# Shaping a nanobody interface on a recombinase domain

A leucine on one of the target's strands meets three binder side chains at once, a tryptophan and two leucines. The target is a resolvase/invertase-type recombinase catalytic domain-containing protein from Oxalobacteraceae, possibly just one domain of it, and the binder is a nanobody.

Target sequence: MMRDVAKQAYEATKIGATGWMRPDATKGETLEGFQSVFHSAQAMQDAGLILIQQVHRESASGKKLIDAIQFMRAK

Starting nanobody: QLQLVESGGGLVQAGGSMRLSCAASGSISGHWMGWHRQAPGKQRELVAAIFRGTTLYDDSVKGRFTISRDNTKNTVYLQMNSLKVEDTAVYYCARPTNSADNLDYWGQGTQVTVSS

Co-folded model of the target and the binder:
């Protein structure tokens, strides 16, 4: 994945506000490629930068791939 | 397995104060801890969360509620001031997980009822 989705969403979200991490299909980002973004979000949570609120999983493929992550920015 | 037990809920008049406690059966140091609430007919919502010295609050409670923790007692607190009828809910203590376990730890809840 060429774009750092977790970093971009984090930087775009004001402290104390809710943000979302999502793949951008217009940039060729796939759900398979997006799965690594969850690990980045977990690392940010462990460092106290965010609190993950929801992890959304798609229902269309039967694989239940993560397709969106909602978070609150703490720092 | 971590167990969380909430206490301190009850009936209080609008404008009043109440302090909730959440006793954990194990260490909470190094983990996010949070308070959520669920009013009748509504989805459960985050109220406040704490990680070390960093806090988060839902906009509806900012300036009125304070989350704190005592790691030596494995206890998290929610001080609620200037209570409003819309604060009426069951309040749950939680430790969200960030691991492959997929399990958040939740308490059983304590009822807070604010009367006008």
């Amino acid at each position: 994945m060429m774009r750092d989705v977790a970093k971009q969403a984090y930087e775009a979200t004001k402290i104390g506000a809710t943000g979302w991490m999502r793949p951008d299909a217009t940039k060729g980002e796939t759900l398979e490629g997006f799965q690594s973004v969850f690990h980045s979000a977990q690392a940010m949570q462990d460092a106290g930068l965010i609190l993950i609120q929801q992890v959304h999983r798609e229902s269309a493929s039967g694989k239940k791939l993560i397709d969106a992550i909602q978070f609150m920015r703490a720092k | 397995q971590l167990q969380l037990v909430e206490s301190g809920g009850g009936l209080v008049q609008a404008g009043g104060s109440m302090r909730l406690s959440c006793a954990a059966s194990g260490s909470i140091s190094g983990h996010w801890m949070g308070w959520h609430r669920q009013a009748p007919g509504k989805q459960r919502e985050l109220v406040a969360a704490i990680f070390r010295g960093t806090t988060l609050y839902d906009d509806s409670v900012k300036g009125r509620f304070t989350i704190s923790r005592d790691n030596t007692k494995n206890t998290v607190y929610l001080q609620m001031n200037s209570l409003k009828v819309e604060d009426t809910a069951v309040y749950y203590c939680a430790r969200p997980t960030n691991s492959a376990d997929n399990l958040d730890y939740w308490g059983q809840g304590t009822q807070v009822t604010v009367s006008s």

All structures and effects described here are predictions from a structural model, plausible but unverified by experiment. Numbering runs sequentially along each chain rather than following an antibody scheme.

At the start, binder Trp32 in CDR1, Leu46 in the framework and Leu56 in CDR2 gather around target Leu51. CDR2 also contributes Phe51 and Thr54, while CDR3 reaches a target helix through Asn98. Each round mutates the working design, meaning the best nanobody so far.

## The CDR1 tryptophan and nearby loops

Round 1 makes p.Trp32Gly. Next to the working design, this variant is predicted to bind far worse. Binder Trp32 hydrogen-bonds to the backbone of target Gln45 and Ile50, and lies against both, as well as Gly48, Leu51 and Ala74. Glycine has no side chain to fill that space, which probably explains why no reliable bound arrangement emerges.

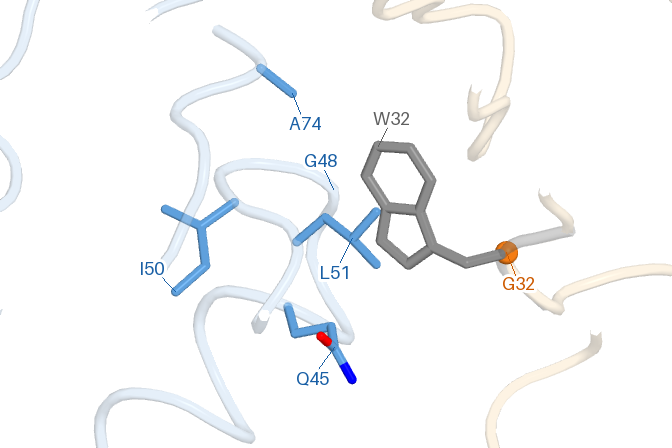
Mutation p.Trp32Gly laid onto the earlier pose, with the old side chain gray, the new residue orange, and target Gln45, Gly48, Ile50, Leu51 and Ala74 blue. Dashes in these pictures mark polar contacts in a single prediction; a bond that most other predictions lack is treated as absent in the text.

Round 2, p.Trp32Gln/p.Thr54Gln/p.Pro96Phe, seems to hurt predicted binding badly. Besides the tryptophan, it replaces binder Thr54, which rests on target Ala74 and Lys75, and binder Pro96, which grazes target Leu51. The variant cannot be placed with confidence. Glutamine can hydrogen-bond but lacks a broad ring, a plausible cost, although all three mutations may contribute.

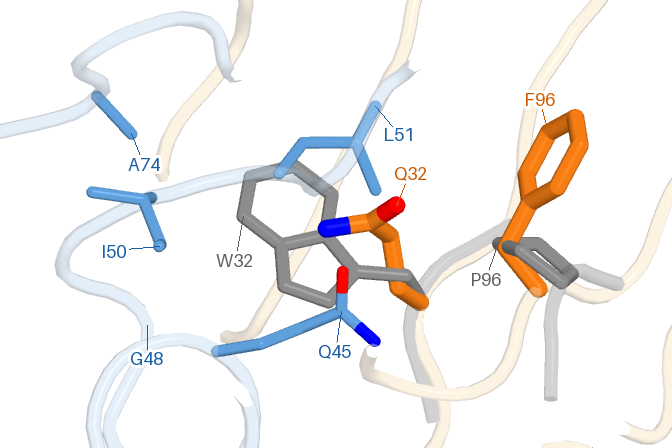
Mutations p.Trp32Gln/p.Pro96Phe overlaid on the earlier pose, near target Gln45, Ile50 and Leu51.

In round 3, the binder bearing p.Phe51Met/p.Tyr57Phe/p.Ser99Gln is expected to stick about as well as the working design, which stays unchanged. Binder Phe51 covers target Ala47 and Gly48, whereas methionine covers Asp46 and Gly48, suggesting that a flexible nonpolar chain can stand in for the ring. Binder position 57 loses a faint touch on target Met72, and binder Gln99 merely brushes target Phe38 and Gln42, much as serine brushes Gln42.

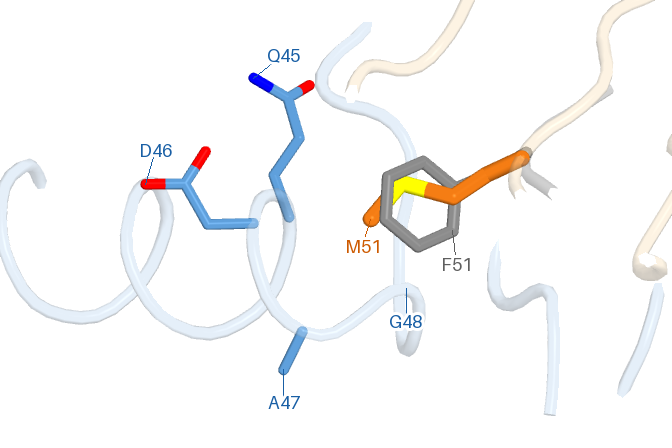
Mutation p.Phe51Met beside target Gln45, Asp46, Ala47 and Gly48.

Round 4 tries p.Trp32Met, and modelled binding is far worse than the working design's. No dependable pose replaces the tryptophan's contacts around target Gln45 and Ile50. Methionine is hydrophobic but has neither a flat ring nor a side-chain hydrogen-bond donor, so greasiness alone appears insufficient here.

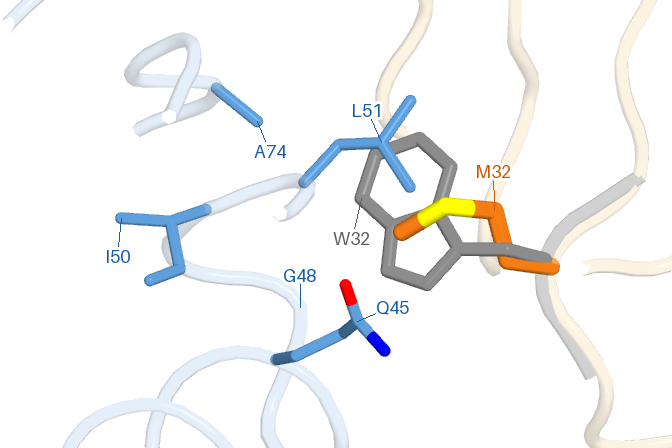
Mutation p.Trp32Met overlaid on the earlier pose, among target Gln45, Gly48, Ile50 and Leu51.

## CDR2 and the target's C-terminal end

Round 5, p.Leu56Tyr/p.Asn98Ser/p.Ser99His, appears to do great harm to predicted binding. In the working design, Leu56 nestles against target Leu51, Met72 and Ala74, Asn98 makes a backbone hydrogen bond to target Gln42, and Ser99 skims that same glutamine. The variant has no trustworthy pose. Tyrosine may be too bulky for the nonpolar patch, but its effect is not isolated.

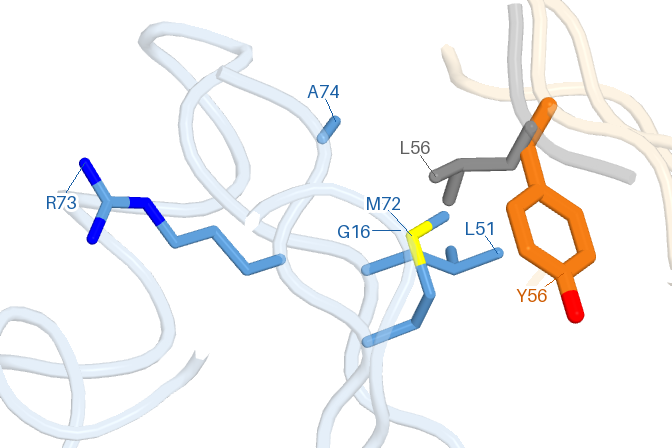
Mutation p.Leu56Tyr facing target Leu51, Met72 and Ala74.

The round 6 binder, bearing p.Thr54Phe, is predicted to hold the target far more weakly than the working design. Threonine's contacts with target Ala74 and Lys75 give way to an uncertain pose. A large aromatic ring probably suits this charged chain end less well than a small polar side chain does.

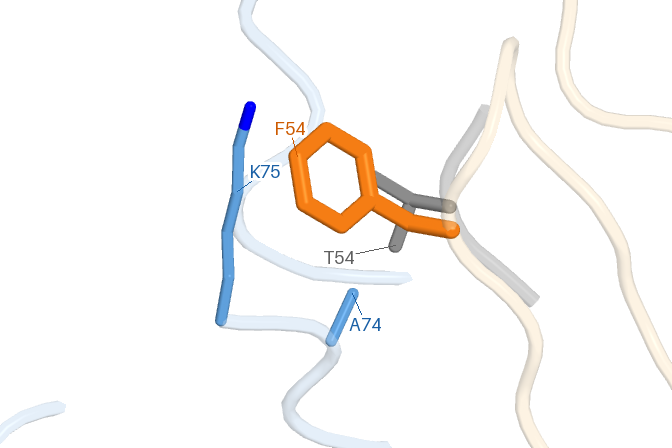
Mutation p.Thr54Phe next to target Ala74 and Lys75.

Round 7 combines p.Trp32Gln/p.Leu56Val/p.Thr97Leu. Beside the working design, its computed binding is worse. Two of the side chains around target Leu51 change, as does binder Thr97, which only grazes target Gln45, and no clear pose results. Lost packing is a likely cause, though the contacts do not explain why the drop is smaller than in round 2.

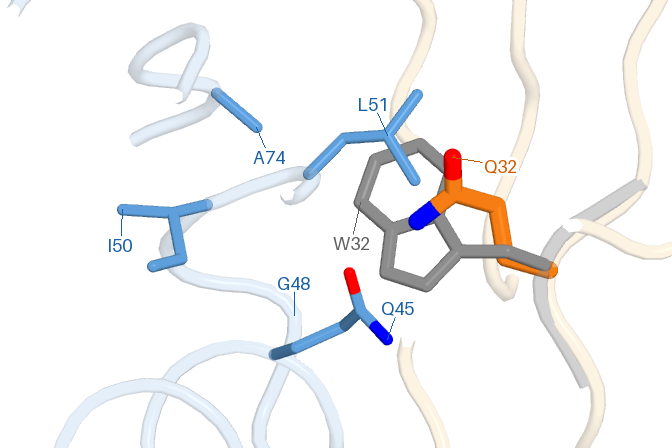
Mutation p.Trp32Gln overlaid on the earlier pose, with target Gln45, Ile50 and Leu51.

Round 8 isolates p.Leu56Val, which seems to hurt predicted binding. Leucine spans target Leu51, Met72 and Ala74, while the valine variant cannot be positioned reliably. Valine is also nonpolar, but it is shorter and branches close to the backbone, so it may not reach across the patch.

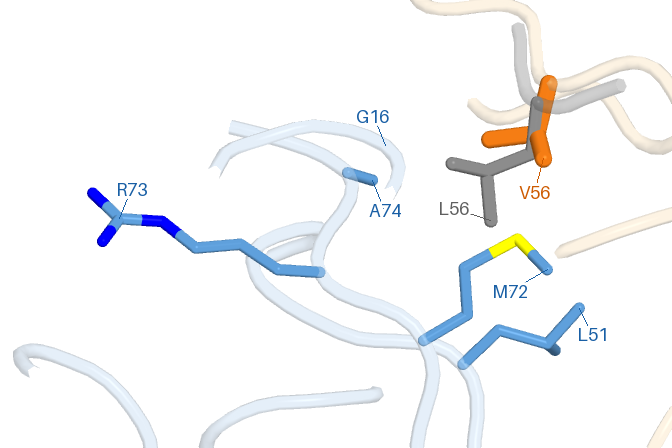
Mutation p.Leu56Val with target Leu51, Met72 and Ala74.

In round 9, the nanobody carrying p.Trp32Met/p.Leu56Phe/p.Asn98Arg is expected to stick far worse than the working design. The packing around target Leu51 and the bond to target Gln42 can no longer be traced in any convincing pose. Since p.Trp32Met alone produces a large loss, this round says little about its companions.

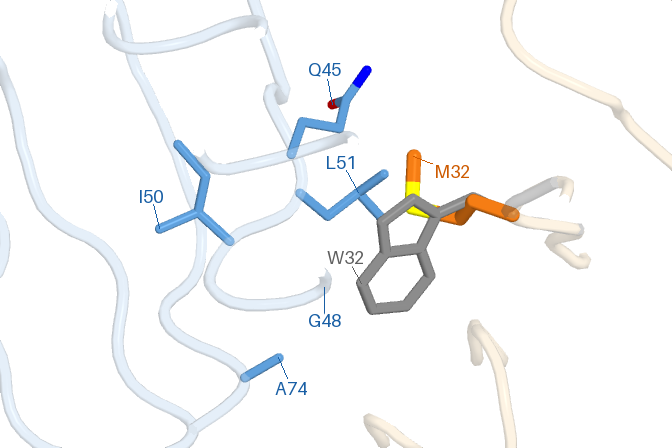
Mutation p.Trp32Met overlaid on the earlier pose, beside target Gln45, Ile50, Leu51 and Ala74.

Round 10 makes p.Leu56Met. This variant and the working design are predicted to bind about equally well, and leucine stays. Methionine keeps the contacts with target Leu51, Met72 and Ala74, although binder Thr54 loses its contact with Ala74. Read alongside valine, this suggests that the patch needs a nonpolar chain of sufficient length.

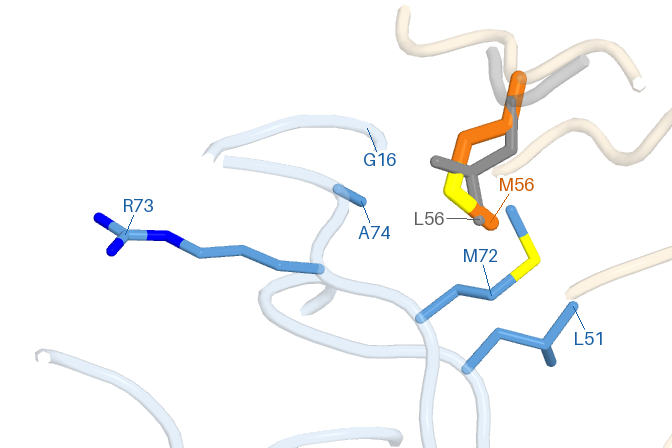
Mutation p.Leu56Met against target Leu51, Met72 and Ala74.

Round 11, p.Ala49Gly/p.Leu56Phe/p.Asn98Val, looks very damaging to modelled binding. It removes binder Ala49's light touch on target Leu51 and alters the residues facing target Met72 and Gln42, leaving the pose unresolved. A rigid ring at binder position 56 might fit poorly, and glycine might loosen the fold, but the effects cannot be separated.

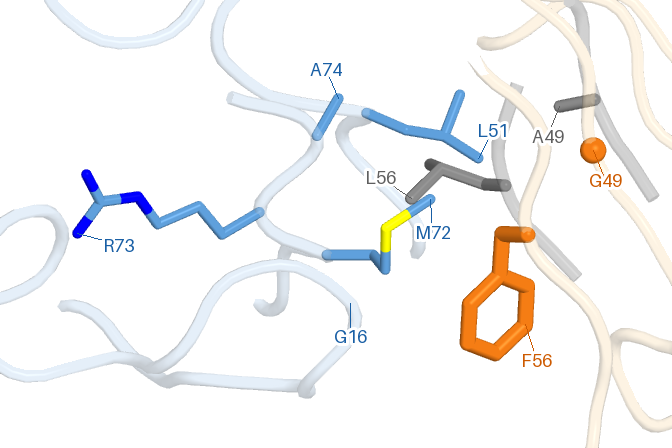
Mutations p.Ala49Gly/p.Leu56Phe near target Leu51, Met72 and Ala74.

With p.Leu56Ala/p.Asn98Ser/p.Ser99Thr, the round 12 binder is predicted to stick far less well than the working design. No credible pose emerges. Alanine is shorter even than valine and probably cannot cover target Leu51, Met72 and Ala74, though the two mutations near target Gln42 may also matter.

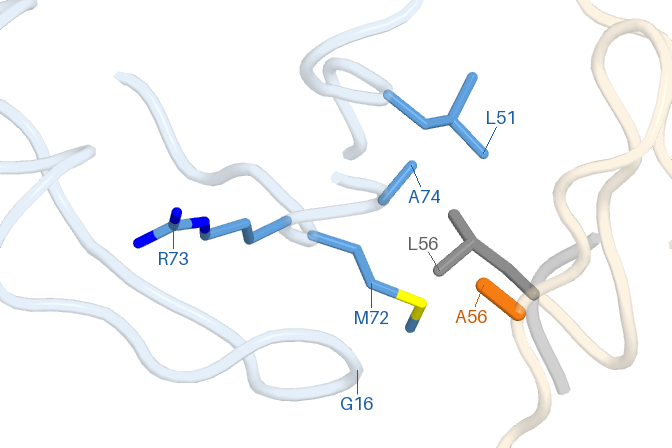
Mutation p.Leu56Ala opposite target Leu51, Met72 and Ala74.

## Along the target helix and the edges of the site

Round 13 introduces p.Phe51Thr/p.Thr54Glu/p.Thr97Ser. Compared with the working design, predicted binding is far worse. The original residues meet target Ala47 and Gly48, Ala74 and Lys75, and (faintly) Gln45, respectively. Glutamate could in principle pair with target Lys75, but no dependable pose supports that. Shrinking binder Phe51 may also sacrifice packing.

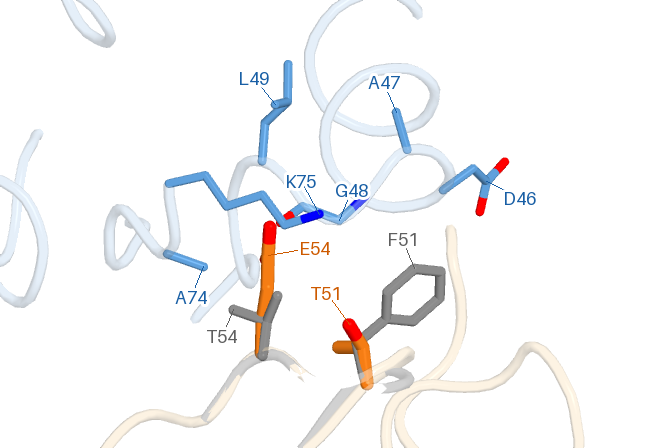
Mutations p.Phe51Thr/p.Thr54Glu overlaid on the earlier pose, with target Ala47, Gly48, Ala74 and Lys75.

Round 14, p.Ala49Asp/p.Thr97Leu/p.Asn98Asp, seems to weaken computed binding severely. The old residues skim target Leu51 and Gln45 and hydrogen-bond to Gln42, while the variant's placement is uncertain. One new aspartate would sit near nonpolar target Leu51 and the other near acidic target Asp46, and either could be unfavorable.

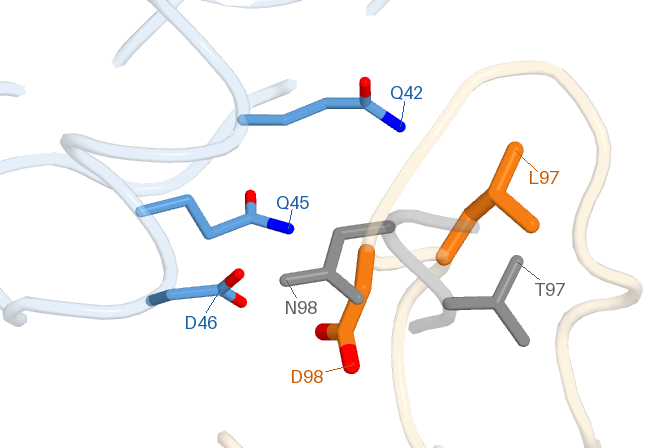
Mutations p.Thr97Leu/p.Asn98Asp overlaid on the earlier pose, along target Gln42, Gln45 and Asp46.

In round 15, the binder bearing p.Asn98Ser is predicted to stick far better than the working design, until now still the starting sequence, and replaces it. Serine keeps the backbone hydrogen bond to target Gln42, and binder Thr54 loses its contact with target Lys75, so these contacts do not explain the gain. A smaller side chain may let CDR3 settle more comfortably against the helix. The same mutation appears in rounds 5 and 12, where its companions evidently mask the benefit.

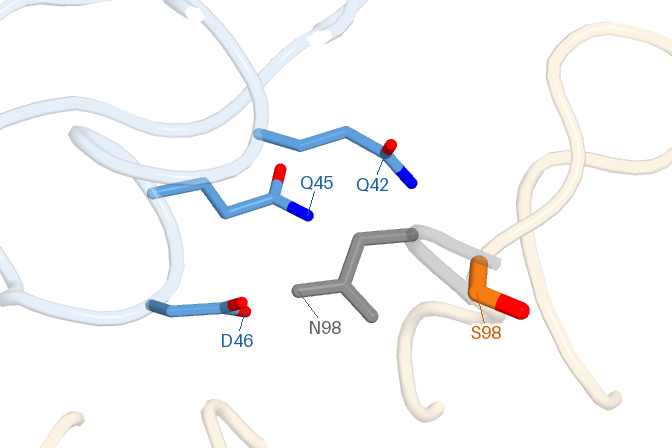
Mutation p.Asn98Ser beside target Gln42, Gln45 and Asp46.

Round 16 adds p.Thr54Gln/p.Leu56Met/p.Leu103Tyr. Next to the new working design, the variant is expected to bind far worse and is set aside. Binder Gln54 still touches target Ala74, gains a hydrogen bond to its backbone and reaches Lys75, while binder Met56 preserves leucine's contacts. However, binder Leu103 by now lies against target Ile52, Gln54 and Val55, and tyrosine makes no lasting contact. Losing that largely nonpolar patch plausibly outweighs the added bond, though p.Leu103Tyr is not tested alone.

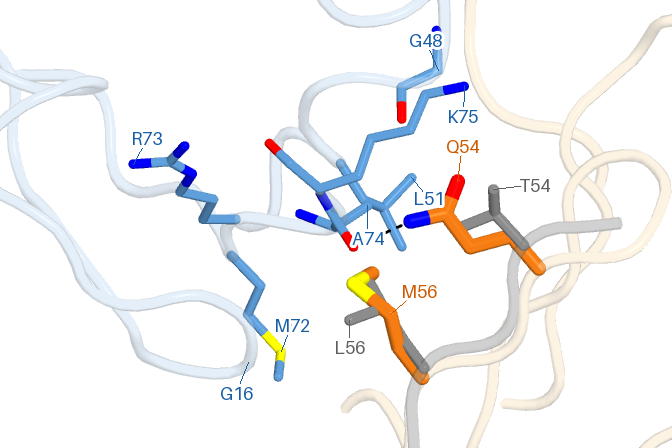
Mutations p.Thr54Gln/p.Leu56Met with target Leu51, Met72, Ala74 and Lys75.

Round 17, p.His31Tyr/p.Ser98Ala/p.Asp104Asn, seems to help predicted binding, and all three mutations are kept. Alanine retains the backbone hydrogen bond to target Gln42, so serine's hydroxyl appears dispensable. Binder positions 31 and 104 have no persistent target contact before or after. The contacts leave the gain unexplained, and no single mutation can take the credit.

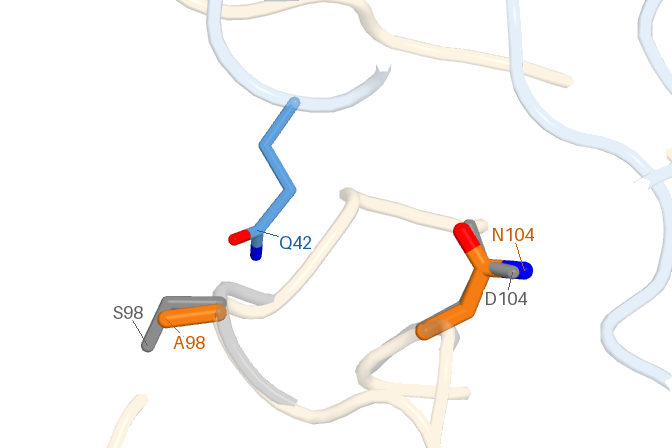
Mutations p.Ser98Ala/p.Asp104Asn with target Gln42.

## The whole interface

The best design overall carries p.His31Tyr/p.Asn98Ala/p.Asp104Asn relative to the start. It is predicted to bind far better, with a confidently modelled interface.

Final nanobody: QLQLVESGGGLVQAGGSMRLSCAASGSISGYWMGWHRQAPGKQRELVAAIFRGTTLYDDSVKGRFTISRDNTKNTVYLQMNSLKVEDTAVYYCARPTASADNLNYWGQGTQVTVSS

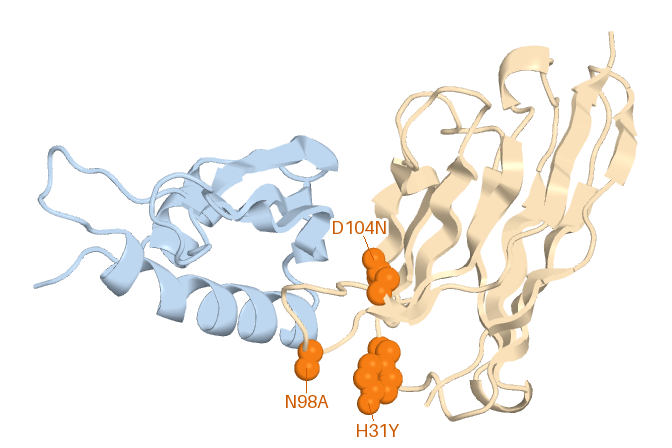
The final complex, with the target pale blue, the binder pale orange and side chains that differ from the start as orange spheres.

The predictions favor a nonpolar core around target Leu51, built from binder Trp32, Leu46 and Leu56. Position 32 prefers tryptophan, which combines broad packing with hydrogen bonding, and position 56 accepts leucine or methionine. Beside this core, the binder does best with a small threonine at 54 and with phenylalanine, or perhaps methionine, at 51.

In CDR3, the predictions favor a small serine or alanine at 98, with a backbone bond to target Gln42, and leucine at 103 against target Ile52, Gln54 and Val55. The final model also sets binder Pro96 on target Gln45, binder Ala100 on target Phe38, and binder Asp101 in a salt bridge with target Arg57, though none is tested individually.

The changes to avoid in the binder are replacing Trp32, shortening Leu56 and putting a bulky ring at 54. Aromatics at 56 or 103 and acidic residues at 49, 54 or 98 also look unfavorable, on the weaker evidence of combined mutations.